Reading the interface of a minibinder against RuvC

How does a small protein hold on to a surface where small alanines and aromatic rings sit among histidines and side chains of both charges? It has to cover the nonpolar parts without stranding the polar ones. That is the problem at this largely helical site on the crossover junction endodeoxyribonuclease RuvC from Thermoactinomycetaceae. All structures and effects here come from comparing computed models of the complex, and none is measured.

Target sequence: MTKRYLGLDLSISRPGFAVLEIKRRKPVLIFCRHIKTNAKLSHGDRLAHIKAHVDALRYDYGPFDAVIREKAFHNARVNATAGGYKVAGIIDYTLRGYDIVEIANSTVKKSLTDNGRADKWEVEREVKRWFPSQDFKTDDESDAVAVCLTYLLRENLINDARG

Starting binder, 93 residues: MSDVSMALSPELVEFIRANYSAALAAVRAFAERDEDFSDISSDADVERAVDTIIEAGARGRLRDRRLRILLYYFFTVVEGNSDALERGARRRR

Computed backbone of the complex, before any changes:
Amino acid sequence: MTKRYLGLDLSISRPGFAVLEIKRRKPVLIFCRHIKTNAKLSHGDRLAHIKAHVDALRYDYGPFDAVIREKAFHNARVNATAGGYKVAGIIDYTLRGYDIVEIANSTVKKSLTDNGRADKWEVEREVKRWFPSQDFKTDDESDAVAVCLTYLLRENLINDARG
Amino acid sequence: MSDVSMALSPELVEFIRANYSAALAAVRAFAERDEDFSDISSDADVERAVDTIIEAGARGRLRDRRLRILLYYFFTVVEGNSDALERGARRRR
Repeated sequence: MTKRYLGLDLSISRPGFAVLEIKRRKPVLIFCRHIKTNAKLSHGDRLAHIKAHVDALRYDYGPFDAVIREKAFHNARVNATAGGYKVAGIIDYTLRGYDIVEIANSTVKKSLTDNGRADKWEVEREVKRWFPSQDFKTDDESDAVAVCLTYLLRENLINDARG
Repeated sequence: MSDVSMALSPELVEFIRANYSAALAAVRAFAERDEDFSDISSDADVERAVDTIIEAGARGRLRDRRLRILLYYFFTVVEGNSDALERGARRRR
């Protein structure tokens, strides 16, 4: 059975989703999308919308050997507090049967760029090097891949292509 | 088309039929709010989507990923969760 991993970028407005497989210790990106929720809707309606996409994704590409998401920010008082925690909540509920792994943003940056304080564009650049044929539509898509790659590298499930 | 197909139990098919108006409302609400579903815009499009879910689901041929998203949304808004769908749907390749 081919091992599959779901990476998630937690945004109530534009969540990103990535599914990676492992073949001969190399990651293969088999799904990568974002969705845009309607900003005119309540957070509850947007969460129900996100849940439906996650349910279908699990049906289509699951089961997953792990689900990986970014840890909510502590020092971004305004940005991630309400929306990000609510998305994390709906994800944790929807995928409650899975081992859900949280990874800090600085850990993702350090893993992919060797700099825990890297700029967002540097992380995106490294993700594109891993998957050069992939057309990432938004940084939410590449961020979902980034958190998943970080997990796979940390767990020694793939070879580090950076040398 | 997805390589994955969904088969709905007779009980789920009857539930959707019994709640047809709610299914139409759910599909309409979701499609008007999601850019990936902008081709489902008329009442006829909405009816076709629900009818396809029922017919294809009953025959084990529901392959359209977008229609499965709509089906999960319907159960979420009508029953508050997707547990009944999870129990009564079977995956096929």

Each step makes one or more replacements in the binder and is compared with the reference, meaning the best design so far.

1. p.Ser82Ala/p.Glu86Trp. In binder helix 4, Ser82 hydrogen-bonds to target Lys51 and Asp55, while Glu86 forms a salt bridge with target Arg58 but lies near the like-charged Asp55. The pair is predicted to destabilize the complex greatly. Ala82 only grazes the serine's partners, and Trp86 rests against target Arg58 and Tyr59. The added packing apparently cannot repay the lost polar bonds, though either replacement could be responsible.

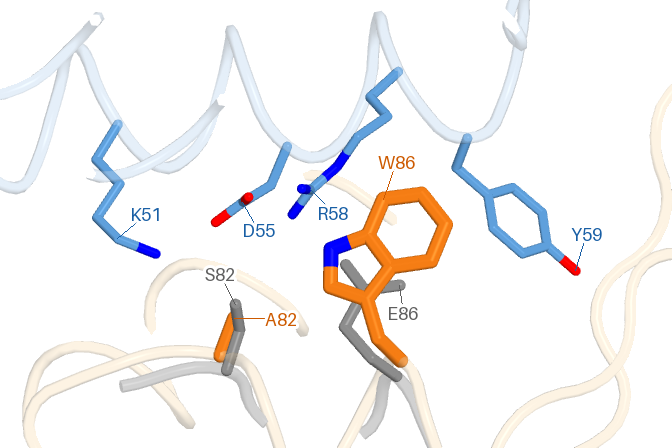
Binder p.Ser82Ala/p.Glu86Trp beside target Lys51, Asp55, Arg58 and Tyr59, with old side chains gray, new ones orange and target residues blue. Only one of the repeated predictions is pictured each time, with dashes for its possible hydrogen bonds; the text counts only contacts that most of the models share.

2. p.Thr76Ala. Thr76, in binder helix 3, just brushes target Ala48, Lys51 and Asp55. The model flags this variant as probably far looser than the reference. No reliable placement emerges for the binder. Such light contacts do not explain so large a loss; perhaps the threonine supports the binder's own fold.

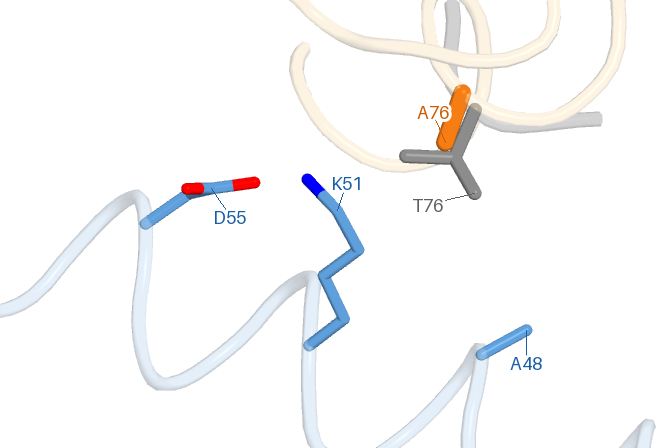
Binder p.Thr76Ala near target Ala48, Lys51 and Asp55.

3. p.Arg65Gln. Arg65, in binder helix 3, lies against target Phe31 and Asp60 and forms a salt bridge with the latter. For this variant, predicted binding deteriorates. Gln65 still touches Asp60 and hydrogen-bonds to it, but no longer reaches Phe31. Both the length and the charge of arginine probably count here.

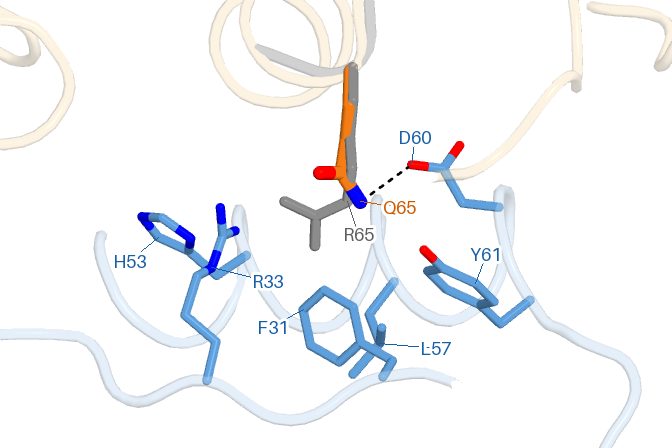
Binder p.Arg65Gln among target residues including Phe31, Arg33 and Asp60.

4. p.Tyr72Phe/p.Asn81His. Tyr72, in binder helix 3, sits against target Asp55, Ala56 and Tyr59, and the binder's loop residue Asn81 skims target Tyr93. The computed effect on binding is negative. Phe72 keeps the same neighbors, His81 finds no lasting partner, and binder Glu86 is no longer close to target Asp55. These contacts offer no clear cause, and the two replacements cannot be separated here.

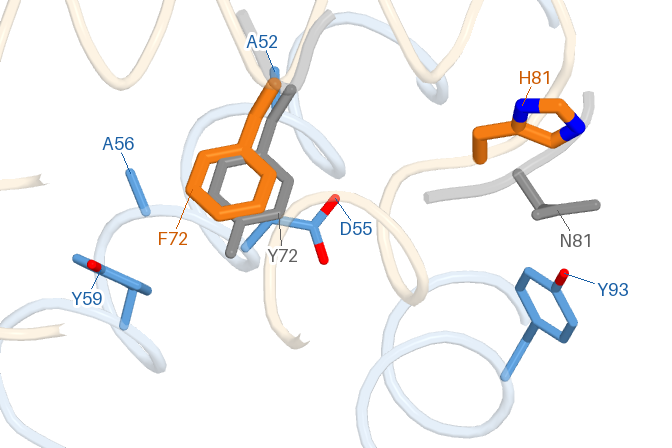
Binder p.Tyr72Phe/p.Asn81His with target Asp55, Ala56, Tyr59 and Tyr93.

5. p.Tyr72Gln/p.Glu86Asp. Binder Tyr72 covers target Asp55, Ala56 and Tyr59, and binder Glu86 pairs with target Arg58. This variant is predicted to be a much weaker binder than the reference. The model cannot settle on a bound arrangement. Removing a broad ring from the target helix is a plausible cause, but the shortened acid is not ruled out.

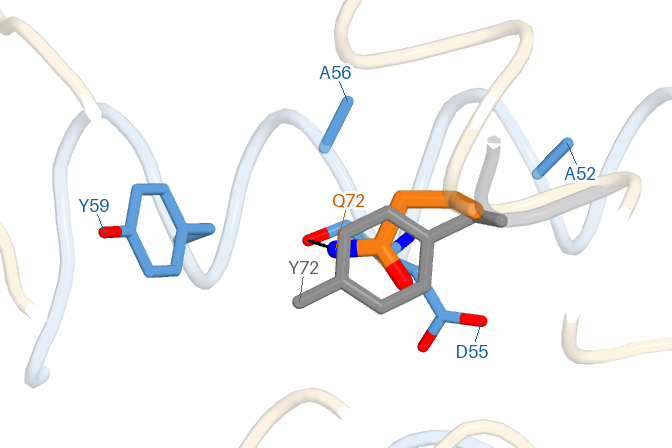
Binder p.Tyr72Gln facing target Ala52, Asp55, Ala56 and Tyr59.

6. p.Phe30Asp/p.Arg91Glu. Phe30, in binder helix 1, leans on target His49. Arg91, in binder strand 2, touches target Tyr59 and hydrogen-bonds to the backbone of Tyr59, Asp60 and Gly62, despite the positive target Arg4 nearby. The modelled outcome is a strongly destabilized complex. The binder's position becomes uncertain. Aspartate offers no ring to pack, and glutamate cannot donate hydrogen bonds to backbone carbonyls, so either could do the damage.

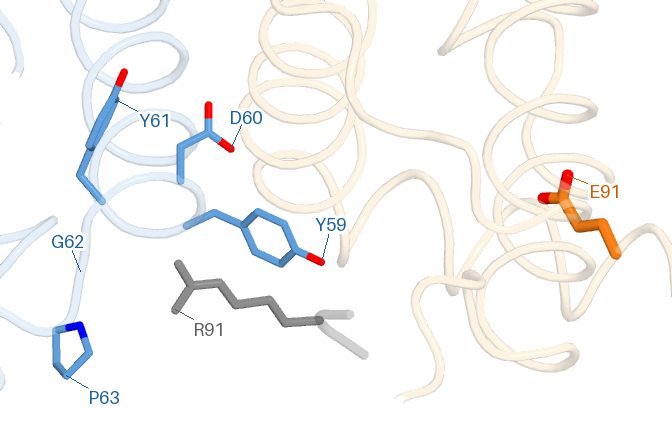
Binder p.Arg91Glu near target Tyr59, Asp60 and Gly62, with the variant laid onto the earlier design's pose.

7. p.Tyr72Glu. This time the binder ring lying on target Asp55, Ala56 and Tyr59 is replaced alone. The prediction is probably much looser than the reference. No dependable complex is found. Glutamate would give up the aromatic surface and bring negative charge next to target Asp55, and both likely hurt.

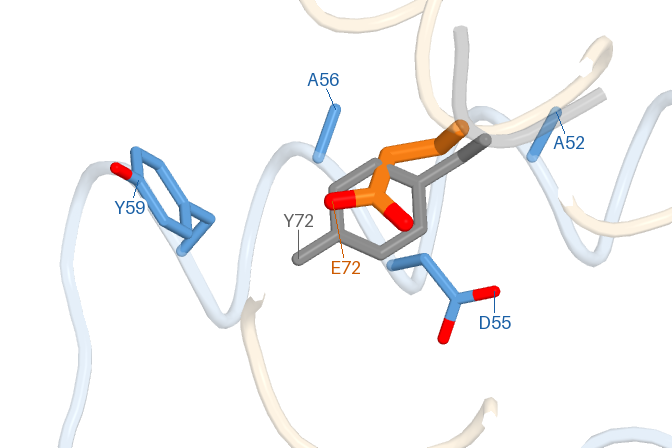
Binder p.Tyr72Glu opposite target Ala52, Asp55, Ala56 and Tyr59.

8. p.Tyr73Phe. Tyr73, in binder helix 3, covers target Ala48 and Ala52. Binding is expected to deteriorate for this variant. Phe73 covers the same alanines, so the contacts leave the loss unexplained. The hydroxyl may contribute in a way that packing alone does not show.

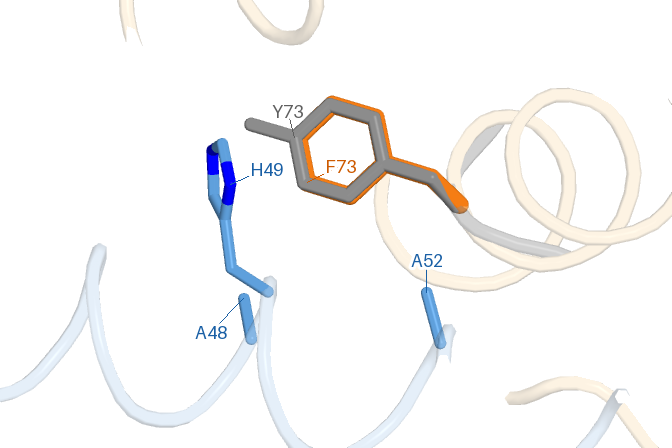
Binder p.Tyr73Phe over target Ala48, His49 and Ala52.

9. p.Asp83Glu/p.Arg93Tyr. Asp83, in binder helix 4, forms a salt bridge with target Arg96, while the binder's terminal Arg93 has no stable target partner. The predicted effect on binding is negative. Glu83 keeps the bridge and binder Tyr93 stays unengaged. Nothing in the contacts accounts for the decline or assigns it to either replacement.

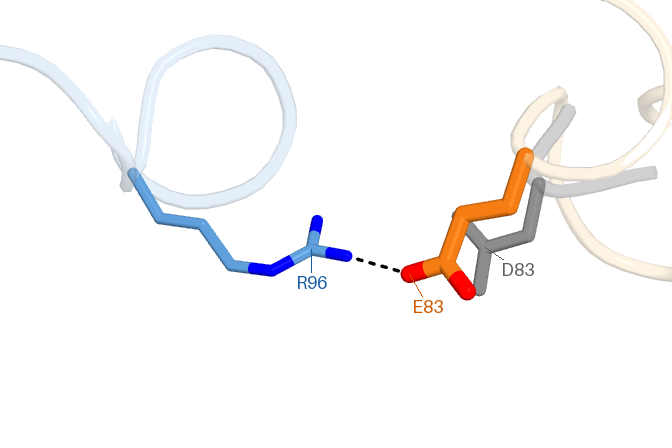
Binder p.Asp83Glu with target Arg96.

10. p.Glu35Gln/p.Tyr73Arg. Glu35, in a binder loop, pairs with target Lys36, and binder Tyr73 lies over target Ala48 and Ala52. The variant is modelled as a far weaker binder than the reference. Gln35 loses hold of the target. Arg73 gains a salt bridge to target Asp45 and keeps Ala48, but leaves Ala52. The new bridge seemingly cannot make up for the lost one together with the lost ring.

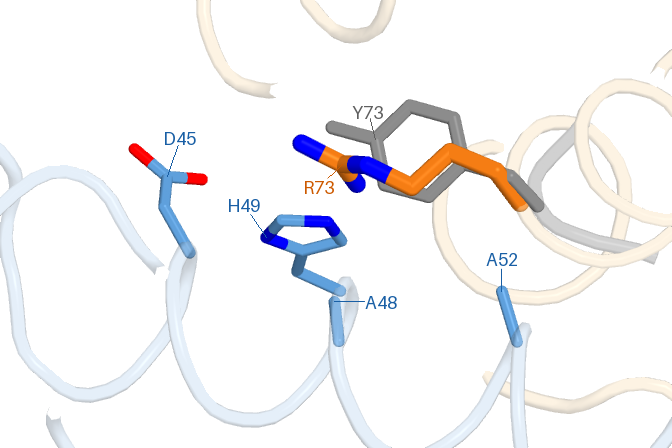
Binder p.Tyr73Arg with target Asp45, Ala48, His49 and Ala52.

11. p.Phe30Asn/p.Tyr73Leu. These binder rings contact the same target helix, Phe30 at His49 and Tyr73 at Ala48 and Ala52. Together the replacements destabilize the predicted complex. Asn30 hardly reaches His49 and Leu73 retains only Ala48, although binder Arg33 picks up target Asn38. The smaller side chains probably leave too much of the helix uncovered.

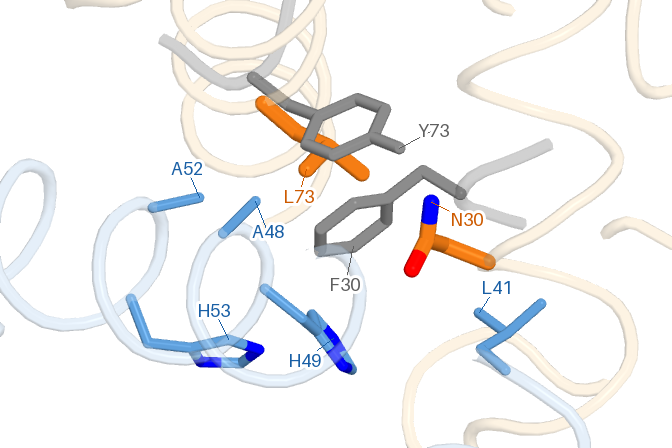
Binder p.Phe30Asn/p.Tyr73Leu near target Ala48, His49, Ala52 and His53.

12. p.Arg33Gln. Binder Arg33, in helix 1, rests on target Leu41. The model flags the variant as probably tighter than the reference. Gln33 keeps Leu41 and also packs against and hydrogen-bonds to target His49, while binder Phe30 gains target His53. A shorter, neutral amide seems better matched to the histidine. This variant becomes the reference.

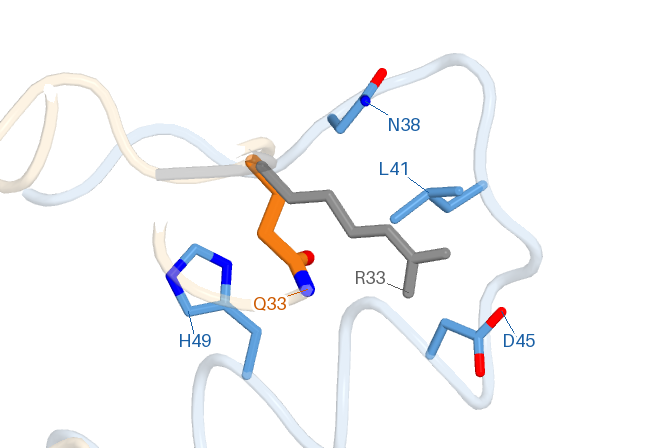
Binder p.Arg33Gln with target Asn38, Leu41, Asp45 and His49.

13. p.Arg68Tyr/p.Ala84Met. Arg68, in binder helix 3, touches target Tyr59 and forms a salt bridge with target Asp60; Ala84, in binder helix 4, makes no persistent target contact. For this variant, binding probably improves. Tyr68 lies against Tyr59 without the bridge, and Met84 remains unengaged. Binder Ser2 gains a hydrogen bond to Asp60, binder Ser82 loses its bond to target Asp55, and binder Arg91 is no longer near target Arg4. Ring against ring is an appealing explanation, but an indirect contribution from Met84 is possible. Both replacements are carried forward.

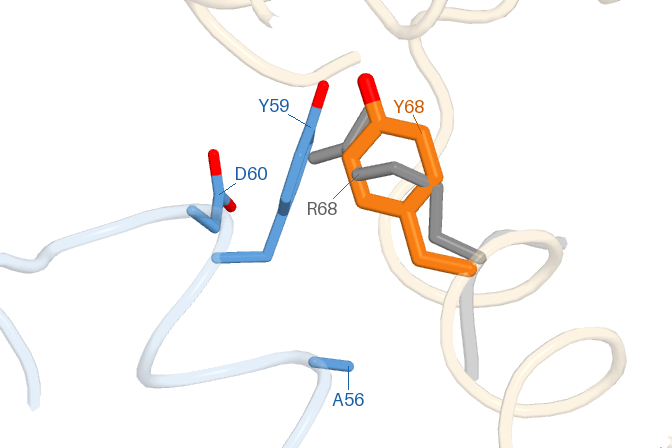
Binder p.Arg68Tyr beside target Ala56, Tyr59 and Asp60.

14. p.Phe30Ala/p.Arg91Leu. Binder Phe30 now touches target His49 and His53, and binder Arg91 lies on target Tyr59 while hydrogen-bonding to the backbone of Tyr59 and Gly62. The computed effect on binding is strongly negative. The binder docks differently, with Ala30 out of steady contact and Leu91 against target Asp60. As in step 6, these positions change together, so the ring, the backbone bonds or both may hold the binder in register.

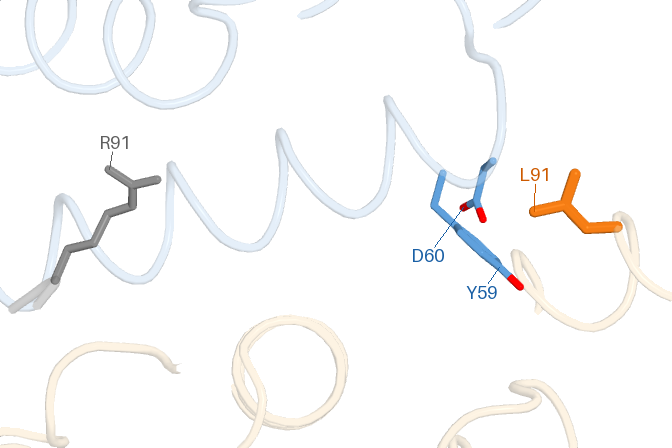
Binder p.Arg91Leu near target Tyr59 and Asp60, with the old binder laid onto the new pose.

15. p.Met6Trp/p.Tyr72Gln. Met6, in binder strand 1, touches target Tyr59, as does binder Tyr72, which also covers Asp55 and Ala56. This variant is expected to bind far more weakly than the reference. Trp6 stays on Tyr59, but Gln72 contacts target Ala52 and Asp55 instead. Binder Val4 and Ser5 let go of Tyr59, and binder Ser2 of Asp60. Gains by binder Glu35, Tyr68 and Ser82, at target Lys36, Ala56 and Asp55 respectively, do not compensate. The grip around Tyr59 appears to unravel, through either replacement or both.

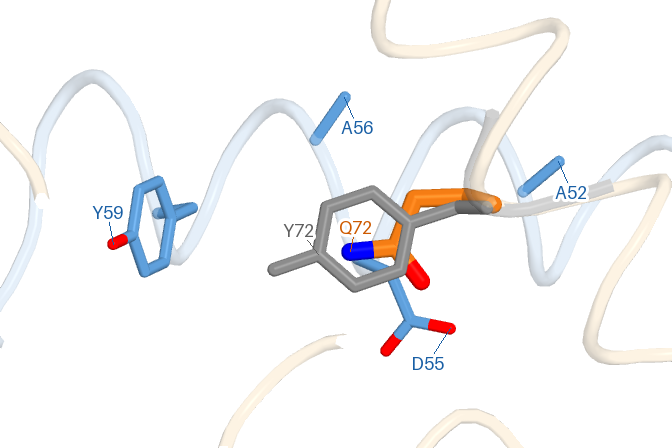
Binder p.Tyr72Gln against target Ala52, Asp55, Ala56 and Tyr59.

16. p.Tyr72Phe. Binder Tyr72, still on target Asp55, Ala56 and Tyr59, loses only its hydroxyl. The predicted outcome is a greatly destabilized complex. Phe72 touches the same residues, and binder Arg91 even gains a backbone hydrogen bond to Tyr59. The contacts do not explain this, but the lone replacement implicates the hydroxyl, which may suit the polar surroundings of Asp55.

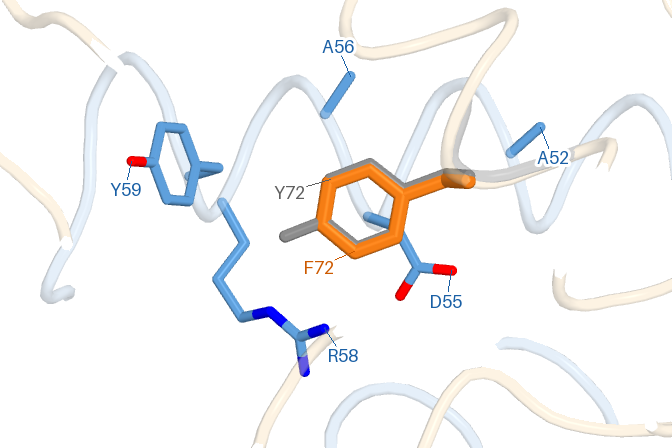
Binder p.Tyr72Phe with target Asp55, Ala56, Arg58 and Tyr59.

17. p.Tyr20Arg/p.Glu86Asp. Tyr20, in binder helix 1, has no regular target contact; binder Glu86 bridges to target Arg58 while sitting near target Asp55. The prediction comes out as probably tighter than the reference. Asp86 keeps the bridge without crowding Asp55, and Arg20 finds no steady partner. Binder Ser82 gains a hydrogen bond to Arg58, though binder Arg91 is again near target Arg4. Reduced acid-to-acid repulsion is a reasonable inference, but Arg20 may share the credit. Both are kept, which suggests that the ring loss was the trouble in step 5.

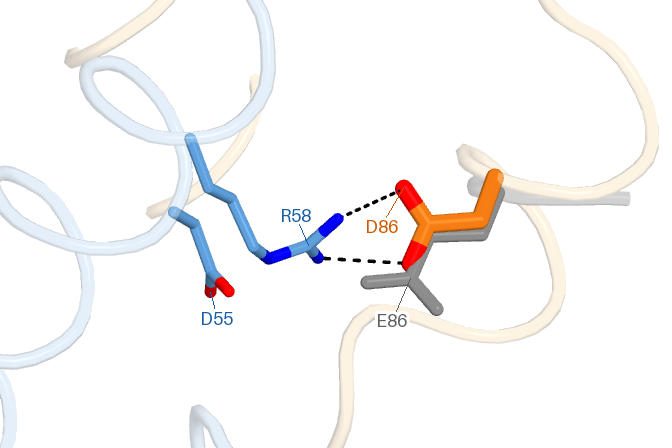
Binder p.Glu86Asp between target Asp55 and Arg58.

The best design overall carries p.Tyr20Arg/p.Arg33Gln/p.Arg68Tyr/p.Ala84Met/p.Glu86Asp. It is predicted to bind far better than the start, with a confidently modelled interface.

Final binder: MSDVSMALSPELVEFIRANRSAALAAVRAFAEQDEDFSDISSDADVERAVDTIIEAGARGRLRDRRLYILLYYFFTVVEGNSDMLDRGARRRR

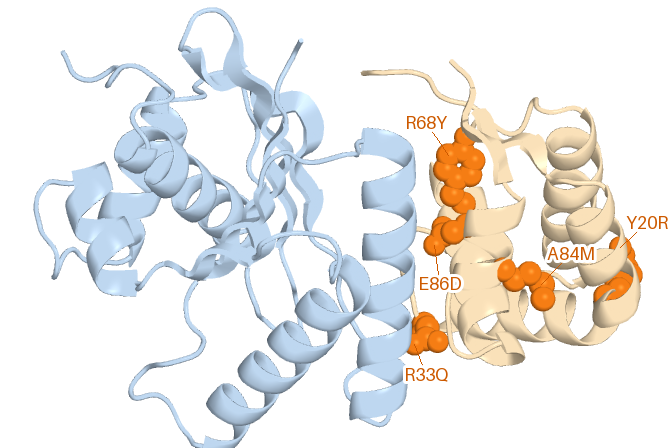
The whole final complex, with the target pale blue, the binder pale orange and side chains that differ from the start shown as orange spheres.

So what does this target want? Along its helix from Ala48 to Tyr59, the predictions favor broad side chains from binder helix 3: tyrosine specifically at 72 and 73, with Ile69 and Thr76 retained. Target Tyr59 is a hub, met by binder Met6, Tyr68, Tyr72 and Arg91 and by backbone hydrogen bonds from binder Ser5 and Arg90. Near target His49, the models favor a neutral amide at binder position 33, alongside Phe30 and Asp34.

Around the edge, they favor complementary polar groups: binder Arg65 at target Phe31 and Asp60, binder Glu35 at target Lys36, binder Asp83 at target Arg96, and binder Ser82 and Asp86 at target Arg58. Much of that evidence comes from paired replacements, so it is less certain position by position. The predictions argue against shrinking the interface rings, removing the hydroxyls of binder Tyr72 and Tyr73, placing an acid at binder position 72, and assuming that a new salt bridge or a bigger ring will repay the contacts it displaces.